# Nanobody substitutions against the site-specific recombinase IntI4

Target, IntI4 from Gammaproteobacteria: MNKSPFLQHIIETMREKRYAKRTIEAYIYWIKFYINFHNKQHPAQLNDSDVETFLNFLVIKGKVAAQTQAGALNALSFLYKVIIEKPITLKLNFVRSQRQQKLPNAYLDIHCNKTIKLILNQCIMEKA

Starting nanobody, numbered sequentially along the chain: QVQLVESGGGLVQVGGSLRLSCVVSGSIFVLGSIGWYRQAPGKRREMVADISWYDNIKYAGSVKGRFTISRDNAKKTSYLQMNNVKPEDTGVYYCRLGFGGPYWGQGTQVTVSS

Backbone model:
């Protein structure tokens, strides 16, 4: 189903660790987004500032709710700690969302935010 | 600590098929790109096929449509399916892991006979 050997490995690792299906889907969404945002550069060759840039993008351009931004950070923390085995340092400096999520489910916020979907499609389709 | 072991080489008739395997010892297999290269005597080693760590597969023009590369992360193994082989496919085939390396195997001989 997923063509990426890297993403498939993450899925299998999360299944072995007994993560819920919804959590796996959410983490894969954010990790895939992050990779494509950085032009498919291998995450092991990125650093804390690249994570900060992505989180800032989500708020400044994506206008995501605070809970949504936190979800993205959780997925990236998992990626670097568990998969890459090079944890993010604790001194990240990024703009924190002040938006309050009015929907009861962070999944619904992602799908209702047309700005994020549009920006993601542009990053995937238009980056060289 | 990382070792790559190729197998499956041998003699194959023109137009025939052969499947090469590369088993990688080490957990870094799942992080890297895995590729197949070949070298004929007196020639430079050339790329035959490559599967990137993420989603890109590349083939040399001379093998496109005839060879198929694949990988099995659970078995830490890459396969090169060689179909409709030609005399110019003769050479030593090496697998390559492109993370932390490159790491190379010892090679497996493929000889195409008429």
């Amino acid at each position: 189903m997923n063509k990426s050997p890297f993403l498939q490995h993450i899925i299998e690792t999360m299944r072995e660790k007994r993560y819920a299906k919804r959590t796996i889907e959410a983490y894969i969404y954010w990790i895939k987004f992050y990779i494509n945002f950085h032009n498919k550069q291998h995450p092991a060759q990125l650093n804390d500032s690249d994570v900060e840039t992505f989180l800032n993008f989500l708020v400044i351009k994506g206008k995501v709710a605070a809970q949504t931004q936190a979800g993205a950070l959780n997925a990236l923390s998992f990626l670097y700690k568990v998969i890459i085995e090079k944890p993010i340092t604790l001194k990240l400096n990024f703009v924190r969302s002040q938006r309050q999520q009015k929907l009861p489910n962070a999944y619904l916020d992602i799908h209702c935010n047309k700005t994020i979907k549009l920006i993601l499609n542009q990053c995937i389709m238009e980056k060289a | 600590q990382v070792q790559l072991v190729e197998s499956g080489g041998g003699l194959v008739q023109v137009g025939g098929s052969l499947r090469l395997s590369c088993v990688v010892s080490g957990s870094i297999f799942v992080l890297g790109s895995i590729g197949w290269y070949r070298q004929a005597p007196g020639k430079r080693r050339e790329m035959v096929a490559d599967i990137s760590w993420y989603d890109n597969i590349k083939y040399a023009g001379s093998v496109k449509g005839r060879f198929t590369i694949s990988r099995d992360n659970a078995k830490k193994t890459s396969y090169l399916q060689m179909n409709n082989v030609k005399p110019e496919d003769t050479g030593v085939y090496y697998c390559r892991l492109g993370f932390g390396g490159p790491y190379w195997g010892q090679g497996t001989q493929v000889t195409v006979s008429s």

All structures and effects described here came from computational prediction, and none was confirmed by experiment.

## p.Trp53Arg

The substitution p.Trp53Arg greatly reduced predicted binding relative to the starting design, which remained the incumbent. In CDR2, Trp53 had rested against target Phe6, Ile35, Gln41, His42 and Pro43, with a main-chain hydrogen bond to Phe6. The arginine variant could not be docked reliably. A flexible, charged side chain was probably a poor replacement for a flat ring in this partly nonpolar site.

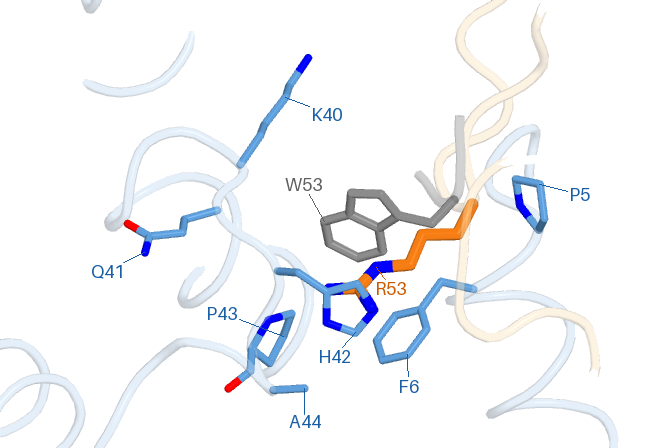
Overlay of p.Trp53Arg on the incumbent's pose near target Phe6, His42 and Pro43, with the old side chain gray, the new one orange and target residues blue. Here and below, any dashes link polar atoms that lie close in one sampled model; the text goes by what most predictions agree on, which may be fewer bonds.

## p.Ser52Val + p.Trp53Arg

This pair also scored far below the incumbent. Ser52 in CDR2 had only grazed target Pro5, and the model found no dependable arrangement for the variant. A nonpolar valine next door evidently did not compensate for arginine at position 53.

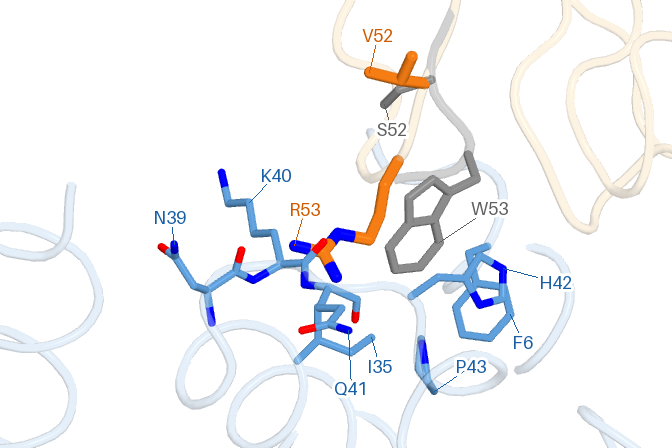
Overlay of p.Ser52Val + p.Trp53Arg on the incumbent's pose near target Phe6, Ile35 and His42.

## p.Ser52Gly + p.Trp53Gly + p.Tyr54Asn

Computed binding went down steeply with these CDR2 substitutions. Tyr54 had lain against target Ser4, Leu7, Ile35 and Lys40, with a backbone hydrogen bond to Ser4 and another hydrogen bond to Asn36. No well-defined complex emerged. Removing both aromatic side chains stripped away much packing surface, and the glycines may have loosened the loop, although these effects were not separated.

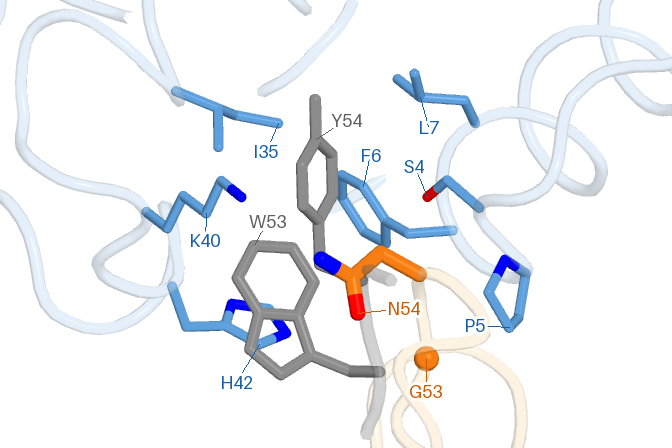
Overlay of p.Trp53Gly and p.Tyr54Asn on the incumbent's pose near target Ser4, Phe6, Ile35 and Lys40.

## p.Val30Ser + p.Ile34Leu + p.Asn56Asp

Predicted affinity was much lower for this combination. Val30 in CDR1 had leaned on target His9, whereas Ile34 in CDR1 and Asn56 in CDR2 had no persistent target partners. The variant's placement was uncertain. Only p.Val30Ser altered an established contact, but indirect effects of the other substitutions could not be excluded.

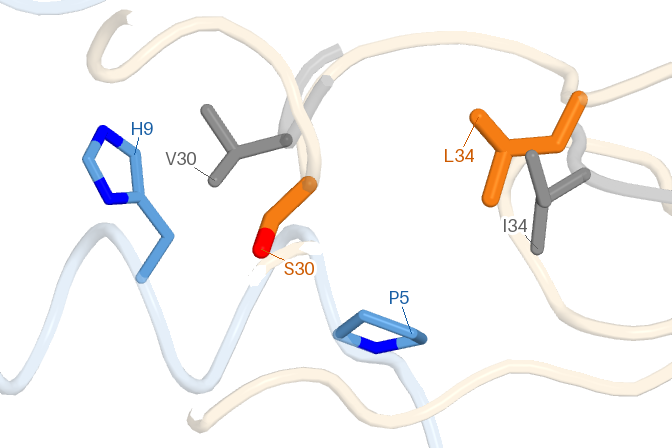
Close-up of p.Val30Ser and p.Ile34Leu with target Pro5 and His9.

## p.Val30Ser

On its own, p.Val30Ser reduced predicted binding, though less severely than the preceding combination. Again the binding geometry was unresolved. Valine's branched hydrocarbon side chain presumably covered the ring of His9, on a target helix, better than small, polar serine could.

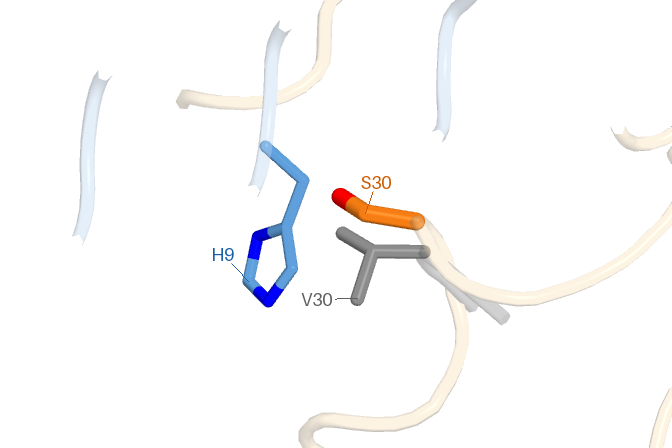
Close-up of p.Val30Ser with target His9.

## p.Leu31Lys + p.Tyr54Phe + p.Asp55Thr

The variant scored far below the incumbent and had no trustworthy docked structure. Leu31 in CDR1 had contacted target Phe6 and formed a backbone hydrogen bond to His42, while Asp55 in CDR2 had made a salt bridge with target Lys40. The substitutions put a charge beside Phe6, removed the Tyr54 hydroxyl and neutralized the salt-bridging residue. Any of these might have contributed.

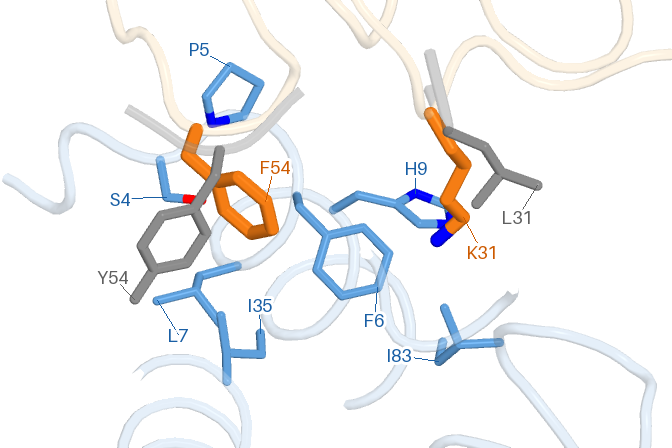
Overlay of p.Leu31Lys and p.Tyr54Phe on the incumbent's pose near target Phe6, His9 and Ile35.

## p.Leu31Lys + p.Tyr54Phe

With only these two substitutions, computed binding still went down sharply. No reliable complex was obtained despite the retention of Asp55, so removing that acid was not necessary for a large decline. Lysine beside the nonpolar target Phe6 was a plausible cause, but its effect was not isolated from that of the missing tyrosine hydroxyl.

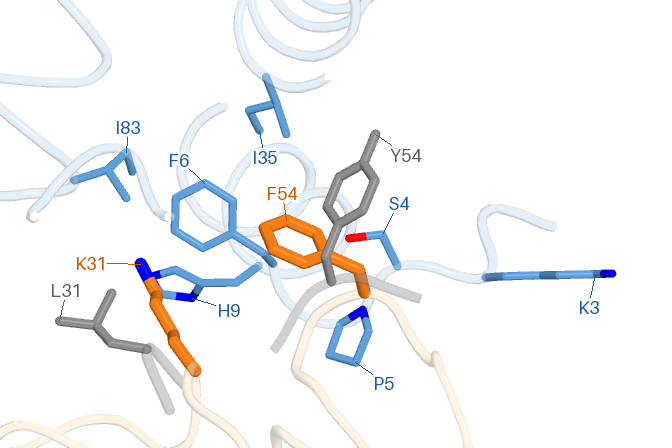
Overlay of p.Leu31Lys + p.Tyr54Phe on the incumbent's pose near target Ser4, Phe6 and Ile35.

## p.Tyr54Val

Predicted binding was greatly reduced by p.Tyr54Val, and the nanobody's orientation became uncertain. Valine is short, branches close to the backbone and lacks a hydroxyl. It may have been unable to reach the target surface that tyrosine had covered, including Leu7, Ile35 and Lys40.

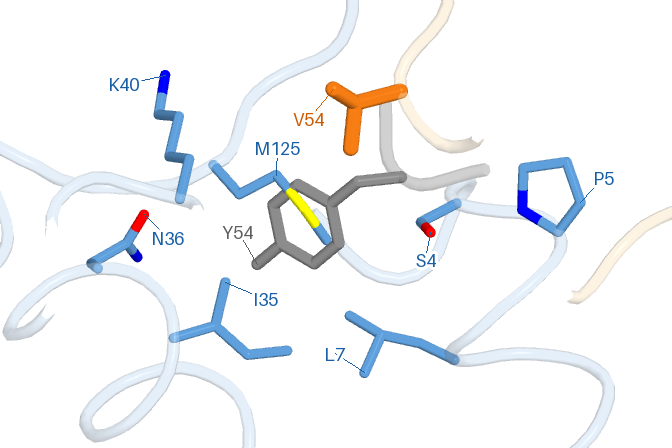
Close-up of p.Tyr54Val with target Leu7, Ile35, Asn36 and Lys40.

## p.Trp53Phe + p.Tyr54Leu + p.Gly100Lys

These substitutions improved predicted binding, and the variant became the incumbent. Phe53 kept tryptophan's packing against target Phe6, Ile35, Gln41, His42 and Pro43, though not its main-chain bond to Phe6. Leu54 touched target Met1 and Lys40, giving up tyrosine's other contacts. In CDR3, where Gly100 had no lasting partner, Lys100 lay against target Ile84 and hydrogen-bonded to its backbone.

Elsewhere, binder Leu31 reached target His9, Asp55 met target Pro5, and Phe99 gained a backbone hydrogen bond to target Gln45. The salt bridge from Asp55 to target Lys40 disappeared, as did a hydrogen bond from framework Asn73 to the target's Pro5 backbone. Smaller CDR2 side chains may have let the nanobody resettle while CDR3 extended the interface, but the gain belonged to the combination.

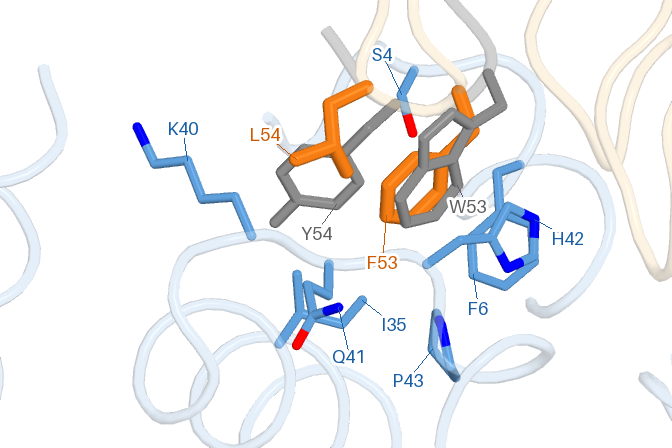
Close-up of p.Trp53Phe and p.Tyr54Leu with target Phe6, Ile35, Lys40 and His42.

## p.Leu31Ile

Predicted affinity was lower with p.Leu31Ile than for the new incumbent. Isoleucine preserved leucine's packing on target Phe6 and His9 and its backbone hydrogen bond to His42. Binder Lys100 even added a bond to the backbone of target Glu85. The contacts therefore did not explain the decline; branching nearer the backbone may have fitted less comfortably.

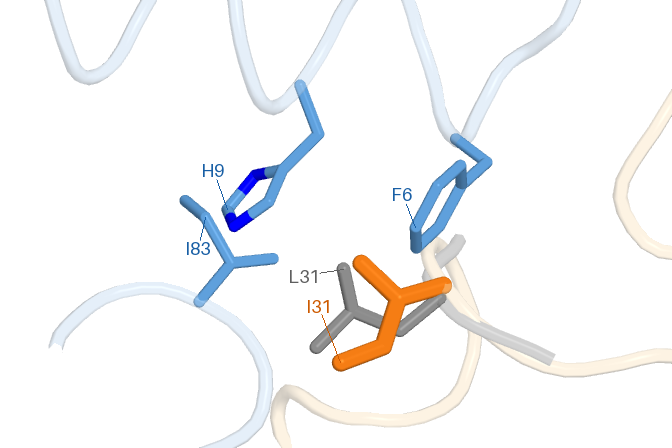
Close-up of p.Leu31Ile with target Phe6, His9 and Ile83.

## p.Leu54Tyr

The reversion p.Leu54Tyr scored below the incumbent. Tyrosine regained target Ser4, Leu7 and Ile35, kept Lys40 and lost Met1, while binder Phe99 lost its backbone hydrogen bond to target Gln45. Leucine was thus preferred in this background despite touching less of the target. The bulkier ring may have shifted the nanobody at the expense of CDR3.

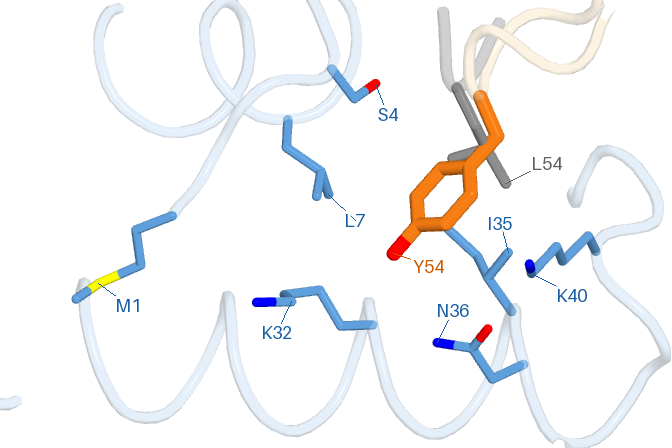
Close-up of p.Leu54Tyr with target Ser4, Leu7, Ile35 and Lys40.

## p.Ile34Leu + p.Asn56Asp

Computed binding went up with this pair, and both substitutions were carried forward. Leu34, like isoleucine, made no regular target contact. Asp56 formed a salt bridge with target Lys40, which neutral asparagine could not do. That charge pairing offered a possible explanation, although an internal effect of Leu34 was not excluded. The same pair had accompanied a large loss alongside p.Val30Ser in the starting design, so its value may have depended on the surrounding sequence.

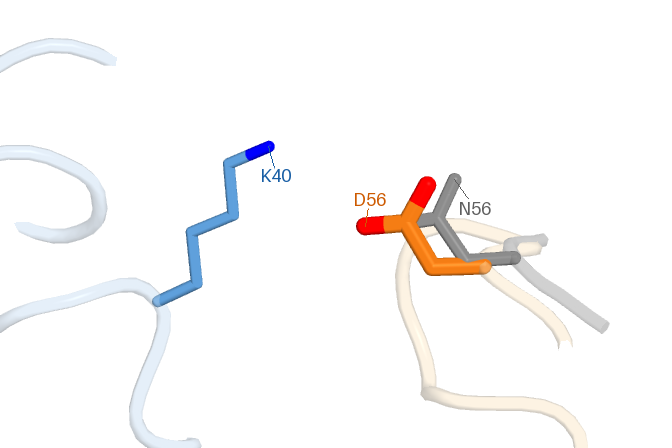
Close-up of p.Asn56Asp with target Lys40.

## p.Leu54Glu

Replacing Leu54 with glutamate gave a much lower predicted affinity. Leucine had packed against target Lys40, whereas glutamate only brushed Ser4, Ile35 and Lys40 and formed no salt bridge. Binder Val30 also lost a contact with target Pro5, and Phe53 lost a backbone hydrogen bond to target Ser4, both present in the incumbent. Position 54 seemed better suited to covering the lysine's hydrocarbon stem than to pairing with its charge.

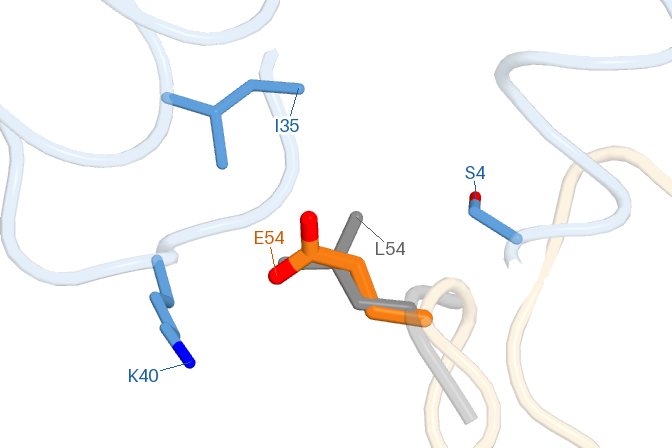
Close-up of p.Leu54Glu with target Ser4, Ile35 and Lys40.

## p.Gly32Ala

Predicted binding was improved by p.Gly32Ala, which joined the incumbent. This CDR1 position made only marginal contact with target His42 before and after, so the contacts did not account for the gain. Alanine restricts the backbone more than glycine and may have steadied the loop next to Leu31.

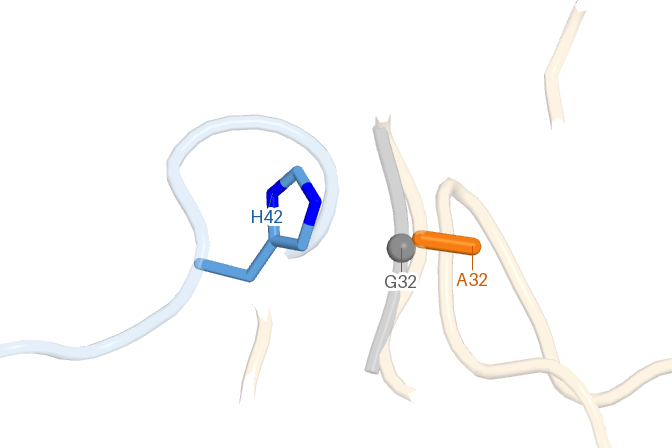
Close-up of p.Gly32Ala with target His42.

## p.Lys58Asp + p.Pro102Thr

This pair left predicted binding essentially unchanged and was not retained. Neither position 58 in CDR2 nor position 102 in CDR3 engaged the target consistently in either design, which probably explained the tolerance of a charge reversal and the loss of a proline. Binder Lys100 picked up a contact with target Lys86 without evident benefit.

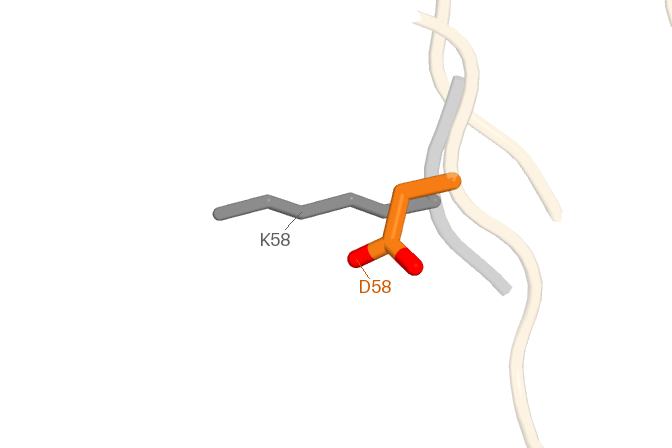
Close-up of p.Lys58Asp, with no target residue near enough to be drawn.

## p.Phe53Glu + p.Asp56Ile + p.Gly98Asn

The variant scored far below the incumbent and could not be positioned with confidence. Phe53 had been nestled among target Phe6, Ile35 and Lys40 through Pro43, with its backbone bonded to Ser4. Asp56 no longer held a steady target contact in the incumbent, and Gly98 in CDR3 had only skimmed target His42 and Gln45. A charge in place of the central ring was the likeliest cause, consistent with p.Trp53Arg, though it was not tested alone.

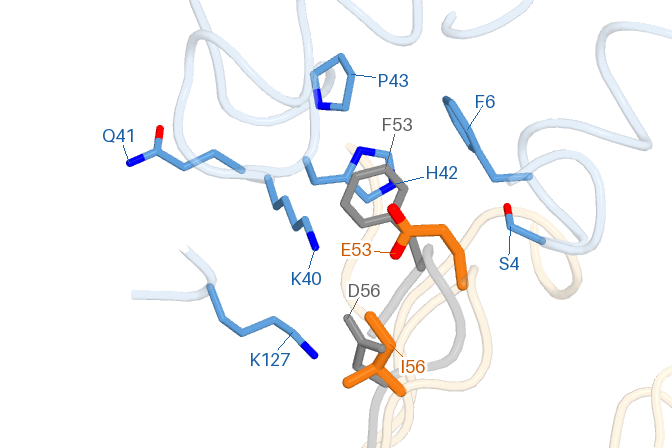
Overlay of p.Phe53Glu and p.Asp56Ile on the incumbent's pose near target Phe6, Lys40 and His42.

## p.Leu31Tyr + p.Asp56Gly

Computed binding fell steeply with this pair, which yielded no settled complex. Leu31 had fitted against target Phe6 and His9, where a larger, rigid tyrosine may have been too bulky. Glycine at position 56 removed no persistent contact but could have made CDR2 more flexible, so the cause remained ambiguous.

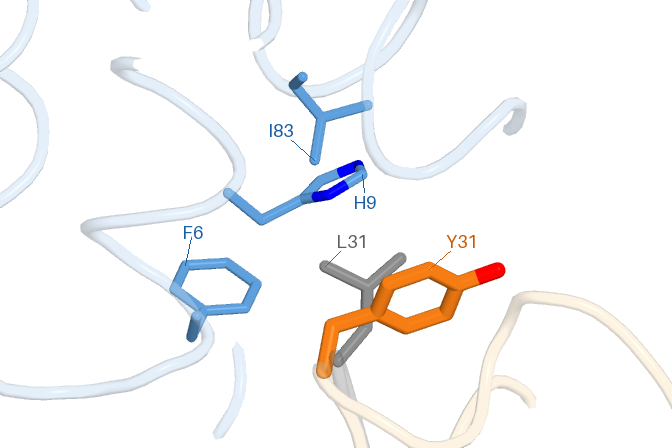
Overlay of p.Leu31Tyr on the incumbent's pose near target Phe6, His9 and Ile83.

## p.Ser33Leu + p.Leu54Glu

Predicted affinity was far lower for this variant, whose docking was unreliable. Ser33 in CDR1 had lightly touched target His42, and Leu54 had rested on target Lys40. Glutamate at position 54 had already caused a large decline alone. A bulkier residue at position 33 did not rescue it, and its own effect remained unknown.

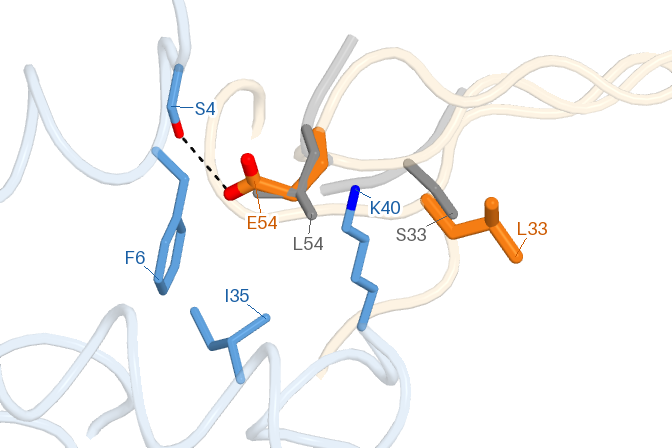
Overlay of p.Ser33Leu + p.Leu54Glu on the incumbent's pose near target Phe6, Ile35 and Lys40.

## Final design

The best design carried p.Gly32Ala + p.Ile34Leu + p.Trp53Phe + p.Tyr54Leu + p.Asn56Asp + p.Gly100Lys. It scored far above the starting design, and its interface was predicted with confidence.

Final nanobody: QVQLVESGGGLVQVGGSLRLSCVVSGSIFVLASLGWYRQAPGKRREMVADISFLDDIKYAGSVKGRFTISRDNAKKTSYLQMNNVKPEDTGVYYCRLGFKGPYWGQGTQVTVSS

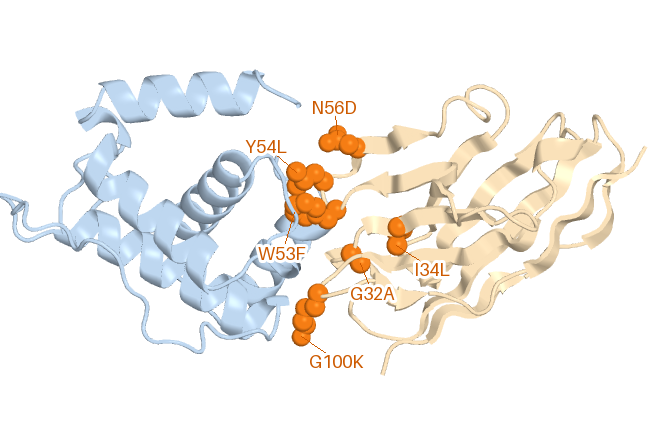
The whole final complex, with the target pale blue, the nanobody pale orange and side chains differing from the start shown as orange spheres.

## What the predictions favored against IntI4

The predictions favored an aromatic side chain at binder position 53, where phenylalanine sat between the target's helical Phe6 and Ile35 and its Lys40 to Pro43 segment. Beside it, leucine at position 54 covered target Lys40 and was preferred to tyrosine or glutamate. In CDR1, nonpolar Val30 met target His9, while Leu31 packed against Phe6 and His9 and bonded through its backbone to His42.

In CDR3, Phe99 contacted target His42, Ala44 and Ile84 and made a backbone bond to Gln45. The long side chain of Lys100 lay along target Ile84, and the residue hydrogen-bonded to the Ile84 and Glu85 backbone. Framework Arg71 rested on target Pro5. None of these three was varied alone. Alanine at position 32 and the Leu34 and Asp56 pair were also favored, despite making no firm target contact in the final model.

The predictions argued against charge at position 53, glutamate or short valine at 54, serine at 30 and even isoleucine at 31. Lysine and tyrosine at 31 were also suspect, though seen only in combinations. Overall, they favored closely fitting nonpolar side chains at the centre of the interface, with charged residues kept to its rim.